Designing an antibody against a retroviral RNase H domain

A phenylalanine on one of the target's helices was the landmark of this site: in the starting model, aromatic side chains from all three heavy-chain loops gathered around it. The target was the RNase H type-1 domain of the Gag-Pro-Pol polyprotein from sheep pulmonary adenomatosis virus, and the binder was an antibody Fv. Nobody measured binding here; every structure and outcome was computed.

The target sequence: IPEATLIFTDGSSNGTAALIINHQTYYAQTSFSSAQVVELFAVHQALLTVPTSFNLFTDSSYVVGALQMIETVPIIGTTSPEVLNLFTLIQQVLHCRQHPCFFGHIRAHSTLPGALVQGNHTADVLTKQVFF

The starting antibody: VH: EVQLVQSGAEVKKPGESLKISCKGSGYRFPYIYVGWVRQMPGKGLEWMGIIYPAASDTRYSPSFQGQVTISADKSISTAYLQWSSLKASDTAMYYCARKGTFLLRGNPFDYWGQGTLVTVSS VL: QSVLTQPPSVSGAPGQRVTISCTGSSSNIGAGNFVHWYQQLPGTAPKLLIYGNNNRASGVPDRFSGSKSGTSASLAITGLQSEDEADYYCQSWDNSLRASVFGGGTKLTVL

A model of the two together, with the target as the first chain:
Amino acid sequence: IPEATLIFTDGSSNGTAALIINHQTYYAQTSFSSAQVVELFAVHQALLTVPTSFNLFTDSSYVVGALQMIETVPIIGTTSPEVLNLFTLIQQVLHCRQHPCFFGHIRAHSTLPGALVQGNHTADVLTKQVFF
Amino acid sequence: EVQLVQSGAEVKKPGESLKISCKGSGYRFPYIYVGWVRQMPGKGLEWMGIIYPAASDTRYSPSFQGQVTISADKSISTAYLQWSSLKASDTAMYYCARKGTFLLRGNPFDYWGQGTLVTVSS
Amino acid sequence: QSVLTQPPSVSGAPGQRVTISCTGSSSNIGAGNFVHWYQQLPGTAPKLLIYGNNNRASGVPDRFSGSKSGTSASLAITGLQSEDEADYYCQSWDNSLRASVFGGGTKLTVL
């Protein structure tokens, strides 16, 4: 976690994915229609874009919860095809990565980018986390 | 070297089907969006739609929804544009292009194919 | 019928400065969506010129620049040269259409 690349992700219902990598903001328009799927796509793209160690933070509890279960979750009939496809792509990339990565869920009202840069306590804002 | 190589020019009659191709090389094809752009003779560029090959996920411009099919075969790094029944108004140059990575702000079309001329006439 | 409006043509003498406007709406440029610019030389495929409002693509001379304000964007070309004679297109995402849109194109003539 220390000295690792800092990443923030965001996904919107209009299909826009955002990545903030070391204070630089990057956007992509996706073909996906749901905010949950767009947020998973942003995670997938972060994994492809940053080959080195990183700490990734998101305001999506769903995304971090899904990642916590990624090795143990069997396919069940209630999961959408889009989610299953992205989940599989994320599993494949995580399996092939050479460097560790961290995923944390943060509350939406946090000023976390500035707080992390200034050394503020992450424990006060994290509600879920997973390490790979 | 990133390249997008399209299939050759086509001459067709109204009502015929057609599938044209765009083969990508020099990059990880499944993880980069491919888009299709129409240019009617003497006219501007029109965004038709995009596909993310790894997920086979597509989005069409409203103007082209239901008019064409965009698909991909990631095992051979190829995207396709197809019509089930061509019209004379489909006569145009068709380009494929890939979207840049997140590192290119806004994800522009950074590489383009050479174009495929489709002529539909009686 | 392009959603983004560009002048059909602009012209300038060698060495001069020209601008090409791209006027959108609150559903595209005005929503904060990025503007990209493409150059299409006669008989060739388009190529990326400016991306993300104001970033030059690899190999593009610094006499090309882009800007965005409100619902509009502008491409500026200084030190105009004969090889700049081409068609220029702006592009942006439209939130209402949930699709990308191109401007109608601008033919630049170098006198």

That phenylalanine was Phe41. Target residues carry no prefix, while H: and L: mark the antibody's heavy and light chains, each numbered sequentially rather than by an antibody scheme. Every design was built on the best one so far, the incumbent.

1. We began with H:aspartate 57 to serine, in CDR-H2. The aspartate had hydrogen-bonded to target Ser31 and rested against Ser31 and Phe32, close to the negative charge of Glu82. With this change, the antibody was predicted to grip more tightly than the starting design, and it became the incumbent. Serine kept the hydrogen bond and the Phe32 contact, although a backbone bond between H:Gly106 and Tyr27 disappeared. A small, neutral side chain probably fitted this spot while easing repulsion from Glu82.

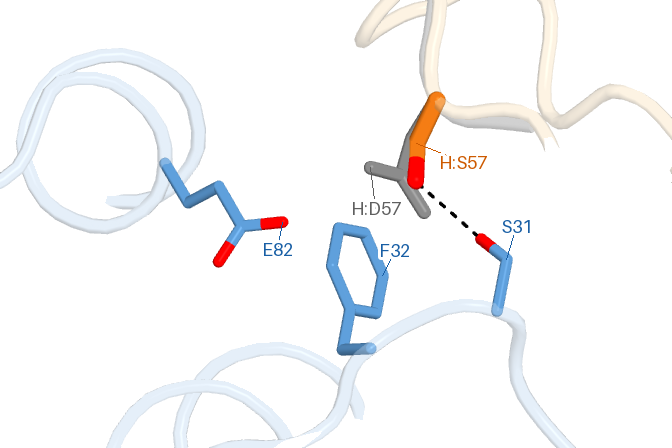
H:aspartate 57 to serine, with the old side chain in gray, the new one in orange, and target Ser31, Phe32 and Glu82 in blue. Throughout, dashed lines are the polar contacts of just the one model drawn; a bond that most other predictions lack is treated as absent in the text.

2. Next came H:asparagine 107 to lysine, in CDR-H3, where the asparagine had lain against Ala28 on a target strand. This design came out far behind the incumbent in the prediction and was set aside. The antibody could not be placed with confidence, so there were no new contacts to trust. Possibly a long, charged side chain found no room so close to the strand.

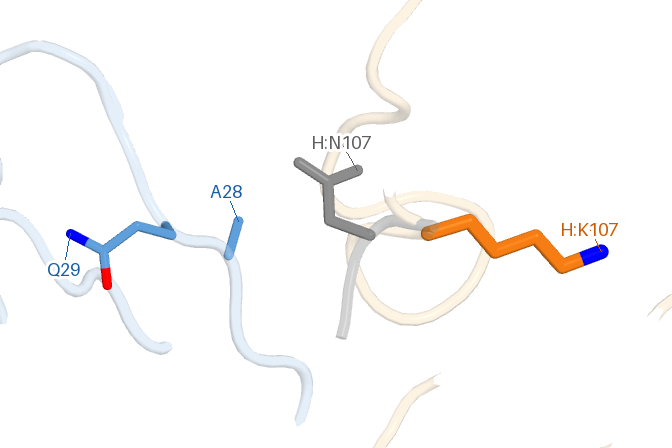
H:asparagine 107 to lysine, with target Ala28 and Gln29.

3. In CDR-L1, the change was L:phenylalanine 34 to tyrosine. The old ring had leaned on target Tyr27. The modelled bond with the target was stronger than the incumbent's, and the tyrosine was carried forward. Curiously, it only grazed Tyr27. Elsewhere H:Ala55 met Phe32, and L:Arg98 lost a hydrogen bond to the Ser13 backbone. The antibody may have settled a little differently, but these contacts did not clearly explain the gain.

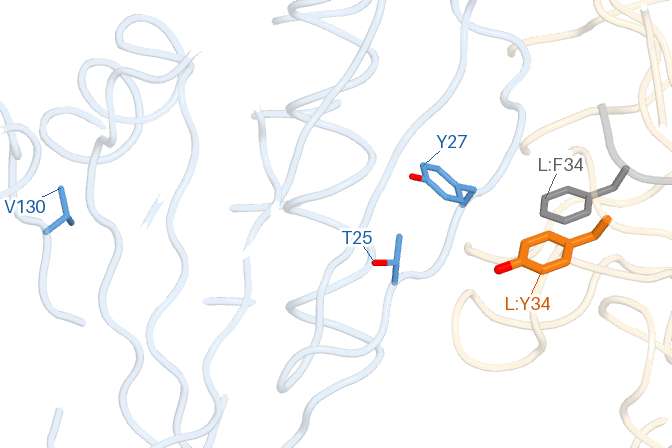
L:phenylalanine 34 to tyrosine, with target Thr25, Tyr27 and Val130.

4. In CDR-H1, we saw H:tyrosine 31 to leucine. The tyrosine had lain along a target helix, touching His44 and Leu48, with its backbone hydrogen-bonded to Gln45. Once the change was made, the predicted grip was far looser, and the incumbent stayed. No reliable arrangement of the complex emerged. Leucine is hydrophobic but shorter and not flat, so it may have been unable to cover the helix as the ring had.

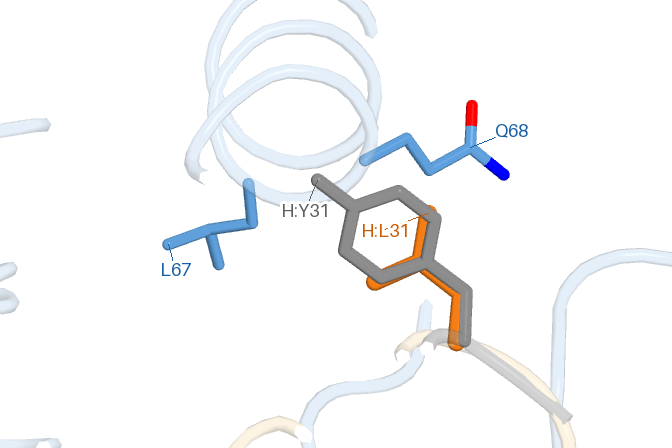
H:tyrosine 31 to leucine, with the old binder overlaid on the new pose and target Leu67 and Gln68 drawn.

5. Back in CDR-H2, the change was H:alanine 55 to aspartate. The alanine had touched target Phe32. The computation put this design far behind the incumbent, and it was dropped. Its position on the target was uncertain. A plausible reason was the cost of stripping water from a carboxylate to set it against a nonpolar ring.

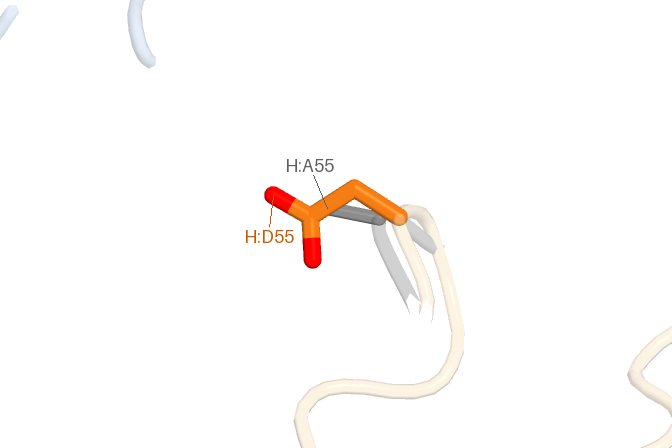
H:alanine 55 to aspartate, with the old binder overlaid on the new pose and no target residue near enough to draw.

6. Then came H:tyrosine 33 to glutamine, in CDR-H1. This tyrosine had pressed against target Thr30, Ser31 and Phe41, and hydrogen-bonded to both the backbone and the side chain of Ser31. Binding in this variant was predicted to be much weaker than in the incumbent, so tyrosine remained. The model offered no trustworthy docking. Glutamine can form hydrogen bonds, but it probably could not replace a rigid ring spanning the target's loop and helix.

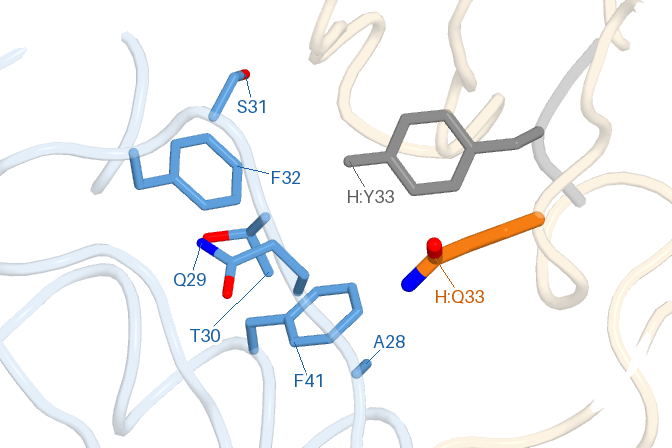
H:tyrosine 33 to glutamine, with target Ala28 through Phe32 and Phe41.

7. In CDR-H3, the change was H:phenylalanine 102 to tyrosine. The phenylalanine had nestled between the target's strands, at Ala17, Leu19, Tyr26, Tyr27 and Ala28, and its helix, at Phe41 and Gln45. With the added hydroxyl, the antibody was expected to hold far more loosely than the incumbent, and the change was discarded. No dependable pose was found. This largely hydrophobic pocket may have had neither space nor a hydrogen-bond partner for the hydroxyl.

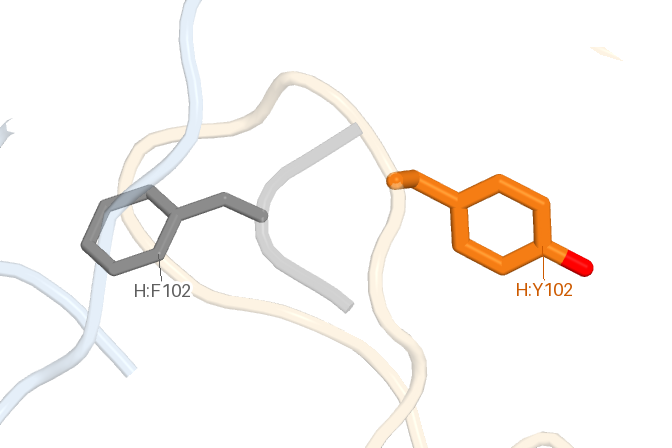
H:phenylalanine 102 to tyrosine, with the old binder overlaid on the new pose and no target residue near enough to draw.

8. We returned to CDR-H2 with H:serine 57 to asparagine. The serine had touched target Phe32 and hydrogen-bonded to Ser31 through its own backbone and side chain. This design was predicted to fall far behind the incumbent, so serine stayed. The complex had no well-defined arrangement. Losing the original charge was evidently not enough, and serine's smallness probably mattered. Yet the similarly sized aspartate had been accommodated at the start, which left the scale of this loss unexplained.

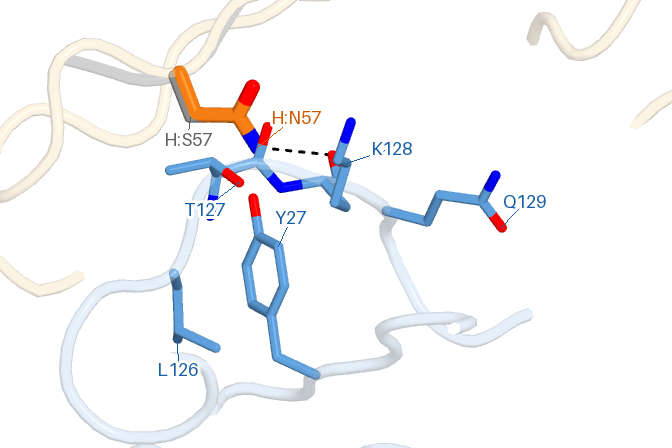
H:serine 57 to asparagine, with the old binder overlaid on the new pose and target Tyr27 and Leu126 through Gln129 drawn.

9. The next change was H:arginine 105 to phenylalanine, in CDR-H3. The arginine had just brushed target Gln24 and Thr25. The computed bond was weaker than the incumbent's, and arginine was retained. The new ring found no lasting partner. H:Ile50 gained contact with Ser31, and H:Thr101 with Phe41 and Gln45, but H:Tyr33 left Phe41, H:Ala54 left Leu89, and H:Leu103 left Tyr26. A change at the rim thus seemed to have unsettled the packing at the center.

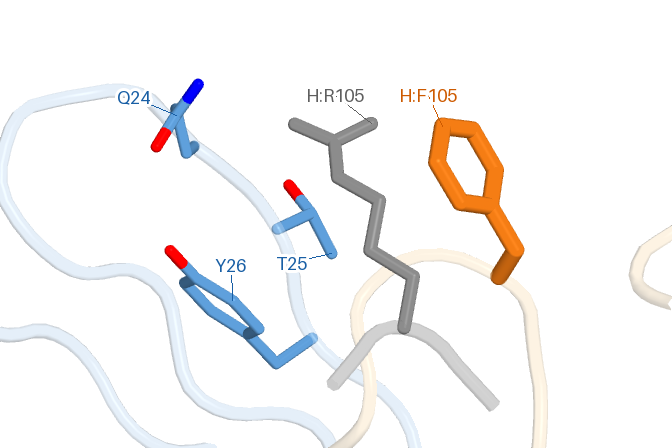
H:arginine 105 to phenylalanine, with target Gln24, Thr25 and Tyr26.

10. In CDR-H1 came H:tyrosine 33 to glutamate, replacing the ring that touched target Thr30, Ser31 and Phe41 and hydrogen-bonded to Ser31. With glutamate in place, the modelled grip was far looser, and the incumbent stood. The antibody's placement was too doubtful to interpret. Since neutral glutamine had also fared badly, the missing ring and hydroxyl were a likelier cause than the charge alone.

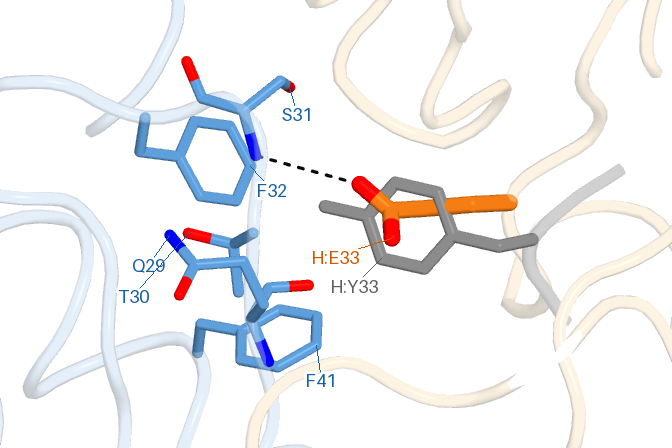
H:tyrosine 33 to glutamate, with target Gln29 through Phe32 and Phe41.

11. Next was H:phenylalanine 102 to leucine, at the CDR-H3 position that filled the pocket between the target's strands and Phe41. The prediction came out about level with the incumbent, which kept its place. Leucine reached only Leu19, Tyr26 and Gln45. H:Lys99 gained a hydrogen bond to the Gln29 backbone and L:Arg98 met Ser33, while H:Tyr52 lost its bond to His44 and H:Leu103 left Thr49. Taken with the tyrosine result, this suggested that a nonpolar side chain mattered more here than an aromatic one.

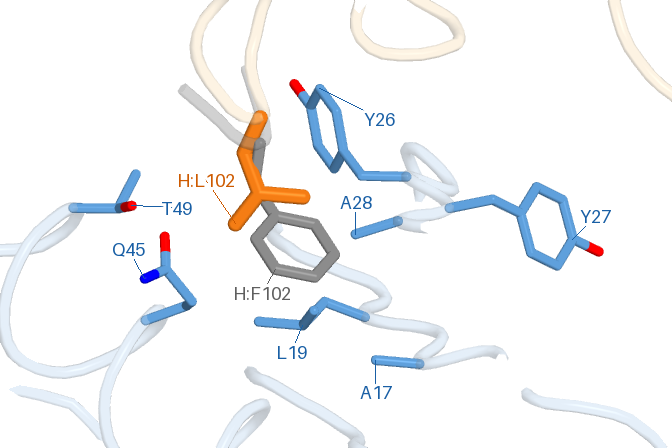
H:phenylalanine 102 to leucine, with target residues including Ala17, Leu19, Tyr26 and Gln45.

12. In CDR-H2, the change was H:alanine 55 to valine, enlarging the side chain that touched target Phe32. Predicted binding was stronger than the incumbent's, and this design took over. Valine kept Phe32 and also reached Asn85 on a target helix, although H:Tyr52 lost its hydrogen bond to His44. The extra methyl groups probably filled spare room without the penalty of aspartate's charge.

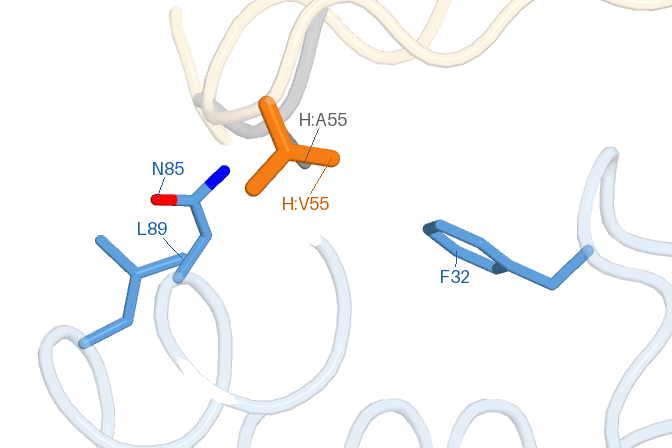
H:alanine 55 to valine, with target Phe32, Asn85 and Leu89.

13. In CDR-L1 came L:tyrosine 34 to isoleucine. In the incumbent, this tyrosine now rested against target Tyr27. After the change, the antibody was predicted to hold more loosely, so tyrosine stayed. Isoleucine still touched Tyr27, H:Gly106 regained its backbone bond to that residue, and L:Arg98 met Ser33. However, H:Phe102 lost Ala17 and Tyr27, and the H:Tyr31 backbone lost its bond to Gln45. An aromatic ring here may have helped seat CDR-H3 in its pocket.

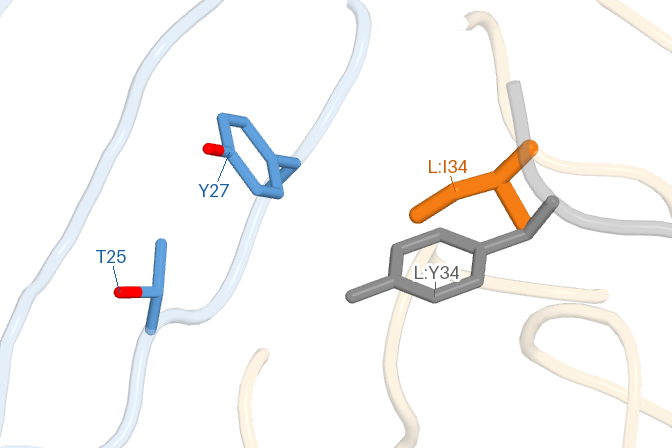
L:tyrosine 34 to isoleucine, with target Thr25 and Tyr27.

14. This design combined H:alanine 54 to glycine, in CDR-H2, with L:serine 100 to glycine, in CDR-L3. The alanine had only skimmed target Leu89, and the serine had made no consistent contact. The pair came out slightly ahead of the incumbent in the prediction, and both were kept. H:Gly54 lightly touched Asn85 and Leu89, while L:Gly100 still had no regular partner. H:Tyr52 met His44 and hydrogen-bonded to it, H:Val55 reached Leu86, and the H:Tyr31 backbone lost its bond to Gln45. CDR-H2 may have settled closer, but neither change was tried alone, so neither could take the credit.

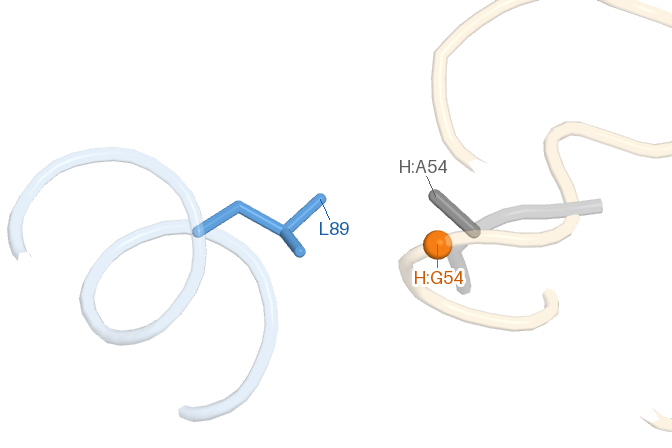
H:alanine 54 to glycine, with target Leu89.

That design was the best overall, carrying H:Gly54, H:Val55, H:Ser57, L:Tyr34 and L:Gly100. It was predicted to do far better than the start, with moderate confidence in its modelled interface.

The final antibody: VH: EVQLVQSGAEVKKPGESLKISCKGSGYRFPYIYVGWVRQMPGKGLEWMGIIYPGVSSTRYSPSFQGQVTISADKSISTAYLQWSSLKASDTAMYYCARKGTFLLRGNPFDYWGQGTLVTVSS VL: QSVLTQPPSVSGAPGQRVTISCTGSSSNIGAGNYVHWYQQLPGTAPKLLIYGNNNRASGVPDRFSGSKSGTSASLAITGLQSEDEADYYCQSWDNSLRAGVFGGGTKLTVL

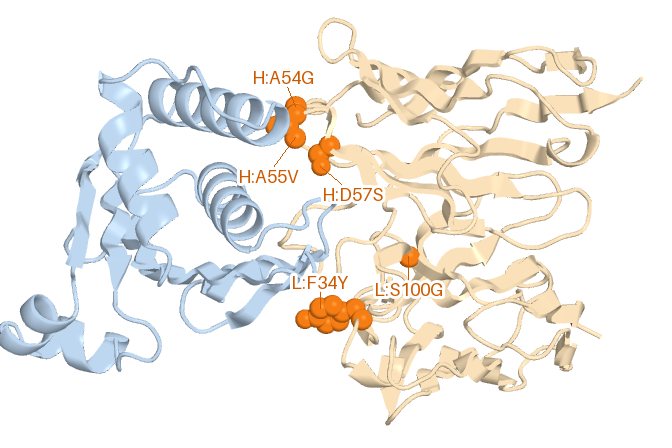
The whole final complex, with the target in pale blue, the binder in pale orange, and side chains that differ from the start as orange spheres.

So what did this target want? The predictions favored tyrosines in CDR-H1, with H:Tyr33 bridging Ser31 and Phe41, and H:Tyr31 covering His44, Leu48, Leu89 and Val93. H:Tyr52 also lay against Phe41 and His44, though it was never varied. The pocket by Leu19 and Tyr26 suited a nonpolar side chain at H:102, either phenylalanine or leucine. Around Phe32, the predictions preferred a compact hydrophobic valine at H:55 and a small, hydrogen-bonding serine at H:57. Along the strands, they favored tyrosine at L:34 and keeping H:Arg105 and H:Asn107. The paired glycines added only a slight predicted benefit.

The predictions argued most strongly against giving up either CDR-H1 ring, adding a hydroxyl to the ring at H:102, or placing aspartate at H:55, asparagine at H:57 or lysine at H:107. Phenylalanine at H:105 and isoleucine at L:34 were also disfavored. Overall, they favored preserving the aromatic and hydrophobic center and making small adjustments around it.